Working through a binder for a Solirubrobacterales acylphosphatase

The target is an acylphosphatase from Solirubrobacterales, and the sequence shown may be one domain of it.

Target sequence: MARALRAIVHGRVQGVGFRAATVDRAVELGLLGWAKNQNDGTVAVHAEGDNAAVDALEAWLQEGPAAANVERVELVAAKVEGHEQFAVRGVPAGRFVVEPEAEGEGFLLWLELEDGWRRWRLTKPPSMVPADKRFAMLQDAAGDEPAPAGYVDAGLYEQGGRVAWPEAVERGHAVFVLHGQSLLGGFALQRTRGDGPGSGWFLIKRRDEFAVSR

Starting binder sequence: ESRLDRFLRALDAFFEGVEDNPGLSFEEILRAFERLLRRYPDVFRDSDRRRAIFTRFARGMDDLSERFPDRFDLEDLDRLVSVFLEYLYGAEAQ

The two are predicted to dock like this:
């Protein structure tokens, strides 16, 4: 029987590896959900899974990793949301854009990185249904930018996993969080065989509180 | 009707066949796909056609995922894509 935990962790808990340690502990316990830095200096945690595992995480949060100084854990009522991973949230990565191709019937997904944009070509827009696997082609977009307007969706996006954002894309398995008008929550881009421009990828909505059922 | 147009219709028919025949094993599907690609080596020589070919294949893959979310795992889909990309880009290496 699954149960949910929502906790707000107070203290010196940001910038000390708290989110990464929480992810590690949650994964060890088989828990799903997320950990997020809040603007007020706290860390918010949502965890769902087996009752004993949830209890263990709750106890662990009272102490956290050695570098942290947890002053208080505030528990908030929560329901199971149907997560399929334990994600990091609140780590800014850049802007995202989904726009129609200037010519043809396809769409372009753009993710901003420190050294420029990355672009994938899609034939359908990204899906909020986790079962849908959008096939995408990574394009050579060196020096290119999205159009200034005419977007299907756009907004900020965040790193969604422990791997540093540029490296996650290079490894071919990038987990991220979209904050668009309609595209919300966790997504993954997973490369098939090959690398570089012309490689095929799958864009997949991750199950979370934003996912839509078909 | 151009050679490209004929290939694209055959590709559509391939995906329709997969959709209409849920009893086909993945290995049977992969063999049928390879046979299709081997019949049309000429369409892959022209890089100007690559976009149209990619677009039609990608549409078919997206449609399969939407209609049959549990029929194919990512490993199967990766194998089908890998064969496709070998043909799409293999002629360029020659």
């Amino acid at each position: 029987m699954a149960r949910a935990l929502r906790a707000i962790v107070h203290g010196r808990v940001q910038g000390v590896g708290f989110r990464a340690a929480t992810v590690d502990r949650a994964v060890e316990l088989g828990l799903l959900g997320w950990a997020k830095n809040q603007n007020d200096g706290t860390v918010a945690v949502h965890a769902e899974g087996d009752n004993a595992a949830v209890d263990a995480l709750e106890a662990w949060l009272q102490e956290g990793p050695a570098a942290a100084n947890v002053e208080r854990v505030e528990l908030v009522a929560a329901k199971v949301e149907g997560h399929e991973q334990f994600a990091v949230r609140g780590v800014p990565a850049g802007r995202f854009v989904v726009e129609p191709e200037a010519e043809g019937e396809g769409f372009l997904l753009w993710l901003e990185l420190e050294d420029g944009w990355r672009r994938w070509r899609l034939t359908k827009p990204p899906s909020m249904v986790p079962a849908d696997k959008r096939f995408a082609m990574l394009q050579d977009a060196a020096g290119d930018e999205p159009a200034p307007a005419g977007y299907v969706d756009a907004g900020l996006y965040e790193q969604g996993g422990r791997v540093a954002w540029p490296e996650a894309v290079e490894r071919g398995h990038a987990v991220f969080v979209l904050h668009g008008q309609s595209l919300l929550g966790g997504f993954a881009l997973q490369r098939t065989r090959g690398d570089g421009p012309g490689s095929g990828w799958f864009l997949i909505k991750r199950r979370d509180e934003f996912a839509v059922s078909r | 009707e151009s050679r490209l147009d004929r290939f694209l219709r055959a590709l559509d028919a391939f995906f329709e066949g997969v959709e209409d025949n849920p009893g086909l094993s993945f290995e049977e599907i992969l063999r049928a796909f390879e046979r299709l690609l081997r019949r049309y080596p000429d369409v892959f020589r022209d890089s100007d056609r690559r976009r149209a070919i990619f677009t039609r294949f990608a549409r078919g893959m997206d449609d399969l995922s939407e209609r049959f979310p549990d029929r194919f795992d990512l490993e199967d889909l990766d194998r089908l894509v890998s064969v496709f990309l070998e043909y799409l880009y293999g002629a360029e290496a020659q």

All the structures here are computed models, and each mutation's effect on binding is inferred from those models, not measured.

Problem: Val81 sits on the binder's fifth helix, where its side chain packs against the target's Phe135 and Thr192. The candidate carries V81I, which makes this greasy side chain slightly larger. Is V81I likely to make the binder stickier toward the target?

Solution: No, it is likely much less sticky. The model no longer settles on a confident placement for the binder, so there are no new contacts to read. Isoleucine is as greasy as valine, so the likely trouble is its extra bulk in a tight spot. The working design keeps Val81.

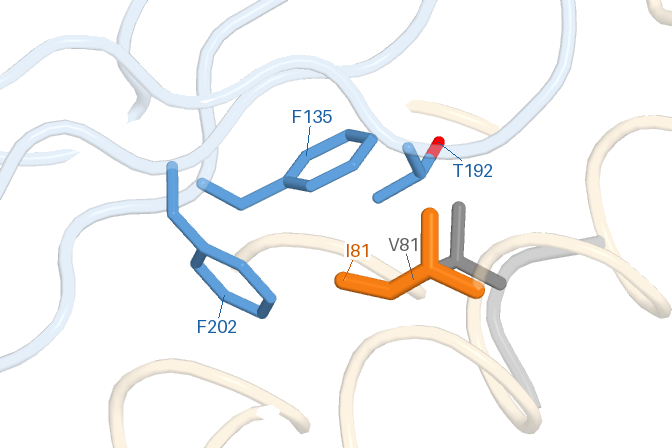
V81I in close-up, with the old side chain in gray, the new one in orange and the target's Phe135, Thr192 and Phe202 in blue. Each close-up shows one of several predicted models, with close polar atoms joined by dashes; the text follows the consensus of the predictions, so the two can differ.

Problem: Arg31 lies on the binder's second helix and has no steady contact with the target. The candidate carries R31A, trading a long, charged side chain for a very small one. Label the R31A variant as gain, loss, or neutral with respect to binding.

Solution: Gain, by prediction. Ala31 does not touch the target either, and the changes appear elsewhere. The binder's Met61 now packs on the target's Phe202, while Arg51, Arg59 and Ser65 lose hydrogen bonds to the backbone of Glu103, Thr123 and Ala131. That mixed picture does not explain the improvement. R31A joins the working design.

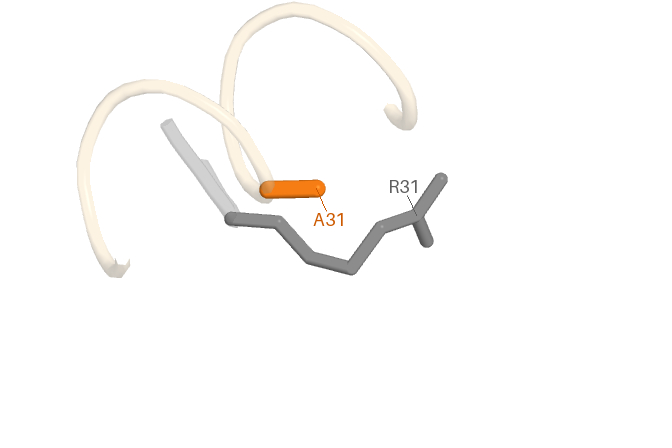
R31A in close-up, with no target residue close enough to be drawn.

Problem: On the fourth helix, the binder's Phe54 packs on the target's Phe135, Ala136 and Met137. On the fifth, Asp78 packs on Thr192. The candidate combines F54M + D78E, so a flexible chain replaces an aromatic ring and an acidic side chain grows longer. Is the pair likely to strengthen binding?

Solution: Yes, likely. Met54 still packs on Phe135 and Met137. Glu78 keeps Thr192, adds packing on Phe202 and forms a hydrogen bond to Gln190, perhaps because it reaches further than aspartate. The binder's Arg59 also regains its hydrogen bond to the backbone of Thr123 and packs on Lys124, despite the like charges. The two mutations were not tested apart, so neither can claim the credit. Both enter the working design.

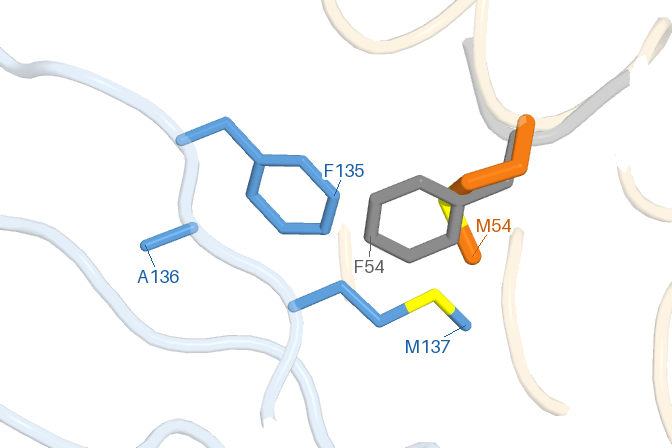
F54M in close-up, with the target's Phe135, Ala136 and Met137.

Problem: The binder's Arg51, on the fourth helix, forms a salt bridge with the target's Glu101. It also packs on Arg121, whose like charge is close by. The candidate carries R51I. Statement: R51I would impair recognition of the target. True?

Solution: True, recognition is predicted to be impaired. Ile51 only grazes Arg121, and the binder's Arg59 loses its hydrogen bond to the Thr123 backbone. The likely reason is charge: isoleucine has none, so it cannot pair with Glu101. Arg51 stays in the working design.

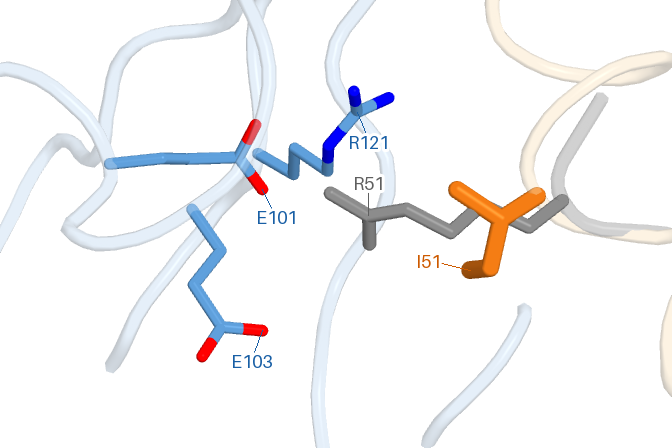
R51I in close-up, with the target's Glu101, Glu103 and Arg121.

Problem: In the working design, Arg59 on the fourth helix hydrogen-bonds to the backbone of the target's Thr123 and packs on Lys124. Leu77 on the fifth helix packs on Lys133 and Phe202. The candidate combines R59Y + L77V. True or false: this pair makes the binder a weaker binder of the target.

Solution: True, it becomes much weaker by prediction. The complex is no longer modelled with confidence, so the new side chains' contacts cannot be described. Valine is shorter than leucine and may fill the space near Phe202 less well, but the tyrosine could equally be to blame. Neither mutation is kept.

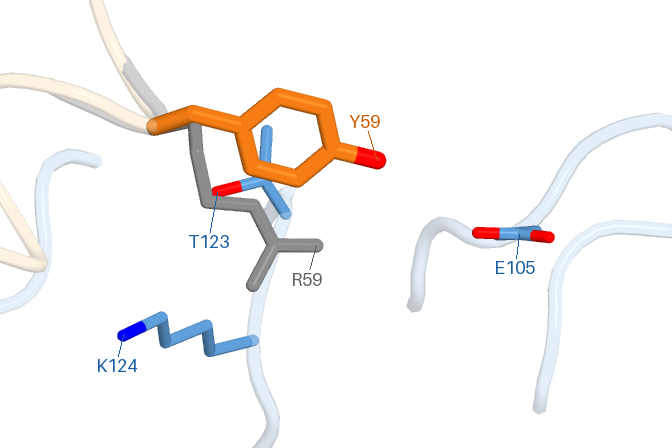
R59Y laid onto the earlier design's pose, with the target's Glu105, Thr123 and Lys124.

Problem: Tyr89, on the binder's fifth helix, packs on the target's Gly198. The candidate carries Y89E, replacing an aromatic ring with a negative charge. Is Y89E likely to make the binder stickier toward the target?

Solution: No, its stickiness is likely unchanged. Glu89 gives up Gly198 but forms a salt bridge with the target's Arg193, which the binder's Leu85 now packs on as well. Meanwhile, Val81 loses its packing on Thr192. The new attraction may simply be offset by what is lost. The working design retains Tyr89.

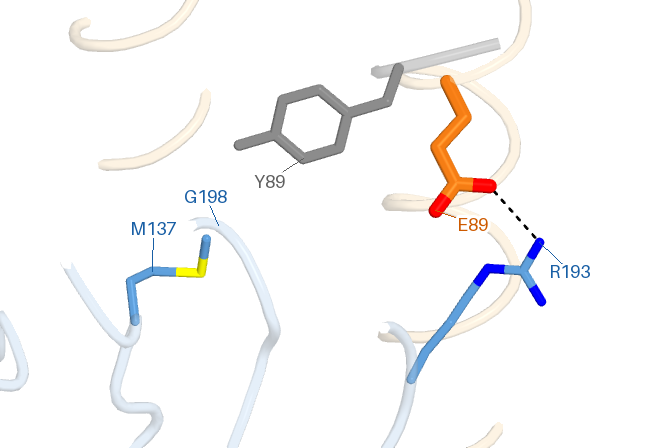
Y89E in close-up, with the target's Met137, Arg193 and Gly198.

Problem: Two acidic residues on the binder's fourth helix face a positively charged patch of the target. Asp62 hydrogen-bonds to Thr123 and to the backbone of Phe135, and packs on Lys124 and Arg134. Glu66 forms salt bridges with Lys124 and Arg134, though the target's Asp132 is a like charge nearby. The candidate combines D62P + E66K. Label it as gain, loss, or neutral with respect to binding.

Solution: Loss, and a large one by prediction. The model offers no trustworthy placement for this variant. Proline tends to disrupt helices, and lysine would turn attraction to Lys124 and Arg134 into repulsion, so either could be responsible. The working design is unchanged.

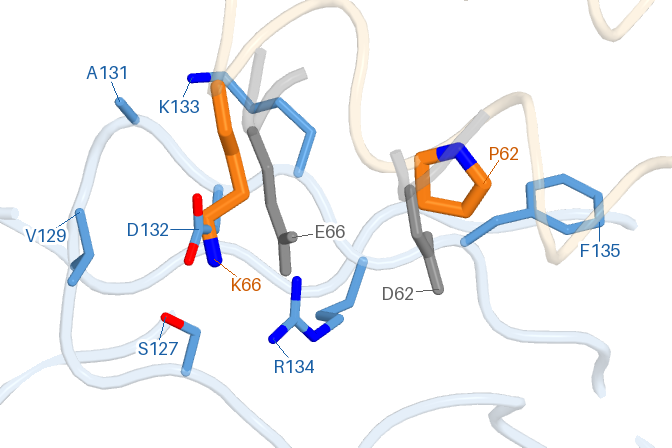
D62P and E66K laid onto the earlier design's pose, with target residues including Lys124, Asp132, Arg134 and Phe135.

Problem: Ala58, a small residue on the binder's fourth helix, packs on the target's Phe135. Leu77 packs on Lys133 and Phe202. The candidate combines A58M + L77W, enlarging both side chains. Is this likely to strengthen binding?

Solution: No, it probably weakens it considerably. Met58 does reach more of the target, packing on Leu122, Thr123, Phe135 and Met137, and the binder's Pro69 now packs on Ala131. But Trp77 keeps only Phe202, and Met54 loses Phe135. More contact at one position does not ensure a better fit, and the added bulk may crowd the interface. Neither mutation is adopted.

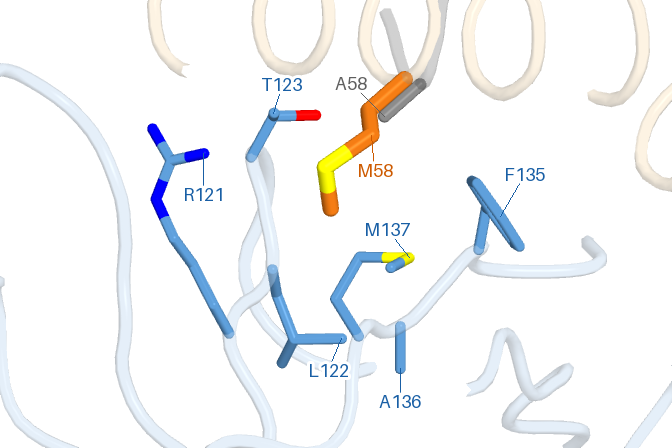
A58M in close-up, with target residues including Leu122, Thr123, Phe135 and Met137.

Problem: Ala58 is again replaced, this time along with its neighbor Arg59, which hydrogen-bonds to the Thr123 backbone and packs on Lys124 of the target. The candidate combines A58V + R59D. Statement: this pair would impair recognition of the target. True?

Solution: True, recognition is predicted to be severely impaired. No reliable arrangement of the complex emerges. Valine is bulkier than alanine, so crowding against Phe135 is a plausible cause, but the reversed charge at position 59 cannot be ruled out. Ala58 and Arg59 both remain.

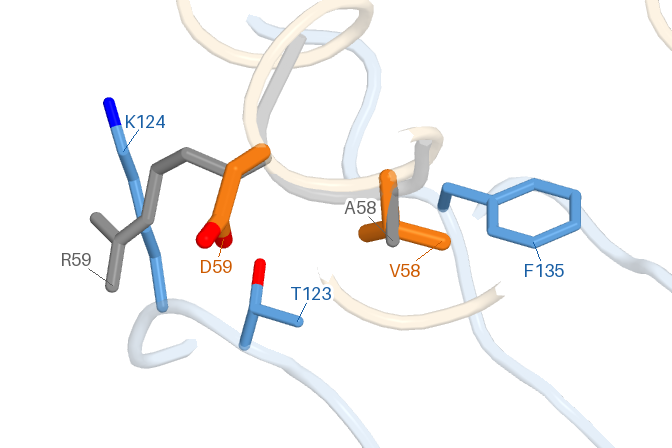
A58V and R59D laid onto the earlier design's pose, with the target's Thr123, Lys124 and Phe135.

Problem: Val83 is on the binder's fifth helix but has no steady contact with the target. The candidate carries V83L, a modest increase in size. True or false: V83L makes the binder a weaker binder of the target.

Solution: False; its predicted binding barely shifts. Leu83 makes no steady contact either, which fits the flat result. The mutation is not carried forward.

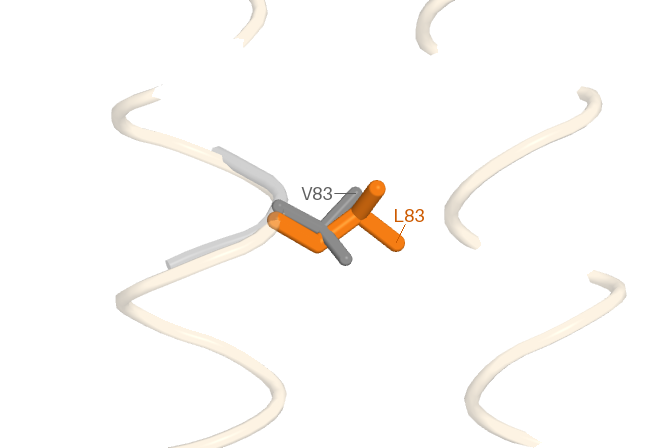
V83L in close-up, with no target residue close enough to be drawn.

Problem: Arg59 still holds the target's Thr123 backbone and packs on Lys124. Further along the same helix, the binder's Ser65 hydrogen-bonds to the backbone of Lys133 and packs on that residue. The candidate combines R59W + S65D. Is it likely to make the binder stickier toward the target?

Solution: No, it is likely far less sticky. The modelled complex loses its confident placement. Tryptophan, like the tyrosine and aspartate tried before it, lacks arginine's long, flexible, positively charged chain, which may matter here. Each of those replacements came with a partner, however, and this time the new aspartate is also a suspect. The working design stands.

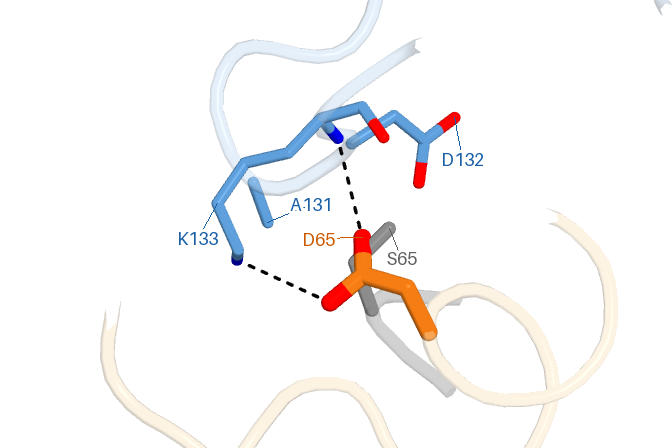
S65D in close-up, with the target's Ala131, Asp132 and Lys133.

Problem: Ala58 packs on the target's Phe135, while Glu86 on the binder's fifth helix has no steady contact. The candidate combines A58G + E86M, removing the small side chain at 58 and replacing a charge with a greasy chain at 86. Label it as gain, loss, or neutral with respect to binding.

Solution: Gain, by prediction. Gly58 only brushes Thr123 and Phe135, and Met86 lightly meets Arg193. Elsewhere, Arg59 and Asp62 lose their hydrogen bonds to Thr123, and Glu66 no longer packs on Lys124. The contacts therefore do not account for the gain. Less bulk at position 58 may help, but the pair was not separated. Both mutations enter the working design.

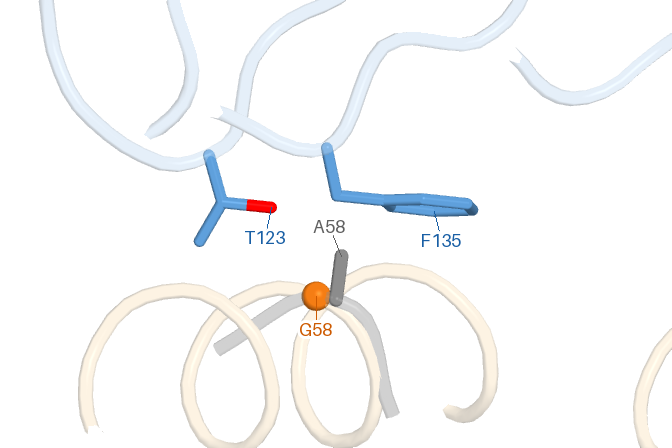
A58G in close-up, with the target's Thr123 and Phe135.

Problem: The binder's Glu66 forms salt bridges with the target's Lys124 and Arg134, with Asp132 a like charge nearby. Glu78 packs on Thr192 and Phe202. The candidate combines E66D + E78R, shortening one acid and reversing the charge of the other. Is it likely to strengthen binding?

Solution: No, it probably weakens it greatly. Yet Asp66 keeps its salt bridges, and its backbone gains a hydrogen bond to Arg214. Arg78 keeps its packing and hydrogen-bonds to the backbone of Arg191. Ser65 loses its packing on Lys133, which seems too little to explain so large a drop. A positive charge at 78 may be unwelcome near the target's Arg191 and Arg193. Both glutamates stay.

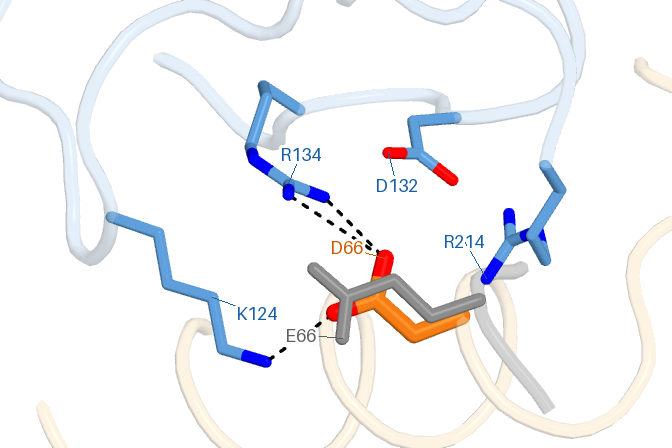
E66D in close-up, with the target's Lys124, Asp132, Arg134 and Arg214.

Problem: The binder's Met54 packs on the target's Phe135 and Met137. Asp62 packs on Lys124 and Arg134 and hydrogen-bonds to the backbone of Phe135. The candidate combines M54F + D62M, restoring the original aromatic ring at 54 and removing the charge at 62. Statement: this pair would impair recognition of the target. True?

Solution: True, and the predicted impairment is large. The variant cannot be placed with confidence. Methionine lacks the negative charge that suits a site beside Lys124 and Arg134, which makes position 62 a reasonable suspect, though the pair leaves this unproven. The working design keeps Met54 and Asp62.

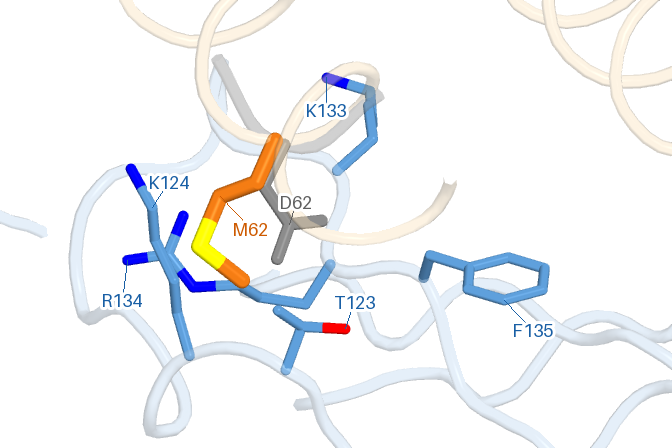
D62M laid onto the earlier design's pose, with the target's Thr123, Lys124, Lys133, Arg134 and Phe135.

Problem: Pro69, in a loop of the binder, just brushes the target's Ala131. Leu85, on the fifth helix, packs on Met137. The candidate combines P69W + L85V. True or false: this pair makes the binder a weaker binder of the target.

Solution: True, it becomes weaker by prediction. Trp69 packs on Ala131 and Arg214, and Ser65 gains a hydrogen bond to the Ala131 backbone. Val85, however, loses Met137 and makes only slight contact with Arg193, Gly198 and Gly200. The shorter side chain may cost more than the tryptophan brings. Neither mutation is kept.

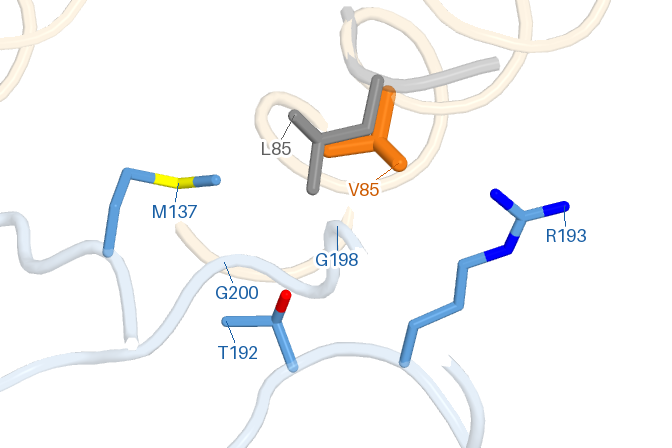
L85V in close-up, with the target's Met137, Thr192, Arg193, Gly198 and Gly200.

Problem: Glu78 packs on the target's Thr192 and Phe202, and Ser82, a turn along the same binder helix, lightly touches Thr192 and Arg193. The candidate combines E78T + S82T. Is it likely to make the binder stickier toward the target?

Solution: No, its stickiness is likely unchanged. Thr78 keeps Thr192 but loses Phe202, Thr82 now packs on Arg193, and Met54 loses Phe135. These small gains and losses may balance. The working design stays as it was.

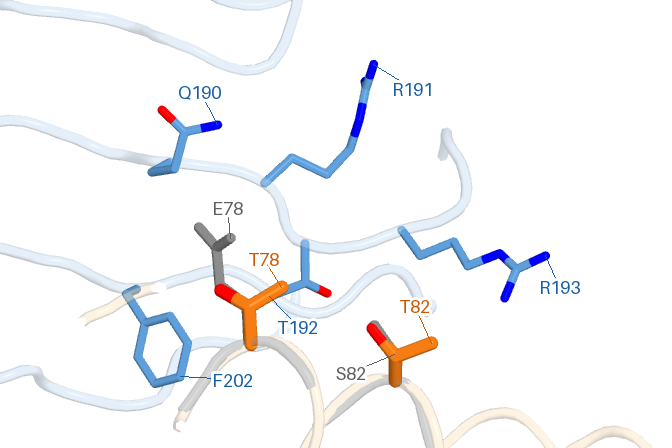
E78T and S82T in close-up, with the target's Gln190, Arg191, Thr192, Arg193 and Phe202.

The best design overall is the one that took on A58G + E86M, which also carries R31A and F54M + D78E. It is predicted to bind far better than the starting design, and its modelled interface is confident.

Final binder sequence: ESRLDRFLRALDAFFEGVEDNPGLSFEEILAAFERLLRRYPDVFRDSDRRRAIMTRFGRGMDDLSERFPDRFDLEDLERLVSVFLMYLYGAEAQ

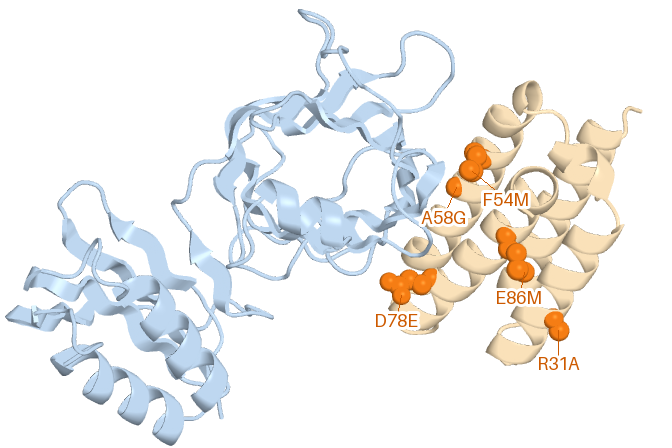
The whole final complex, with the target in pale blue, the binder in pale orange and the side chains that differ from the start as orange spheres.

What does this target want from a binder? The predictions favor a snug, greasy core around the target's Phe135, Met137 and Phe202, served by the binder's Met54, Phe57, Met61, Leu74, Leu77, Val81 and Leu85. Size matters there. Val81 gives the clearest warning, since adding bulk there was costly on its own. Leucine looks best at 77, where smaller and larger replacements both accompanied large losses, though always with a partner. Position 58 seems to want very little side chain: valine and methionine appeared in losing pairs, glycine in a winning one.

Around that core, charge should complement the target. Arg51 suits Glu101, as its single replacement showed. Acidic residues at 62 and 66 suit Lys124 and Arg134, and glutamate is the safer choice at 66, although every test of these positions was paired. Arg59 is also best left alone, on similarly shared evidence. At 78, glutamate or threonine appears acceptable, while arginine is a risk.

Positions 83 and 89 tolerated their single changes, so they offer some freedom. The benefit of R31A remains unexplained, a reminder that contacts alone do not tell the whole story.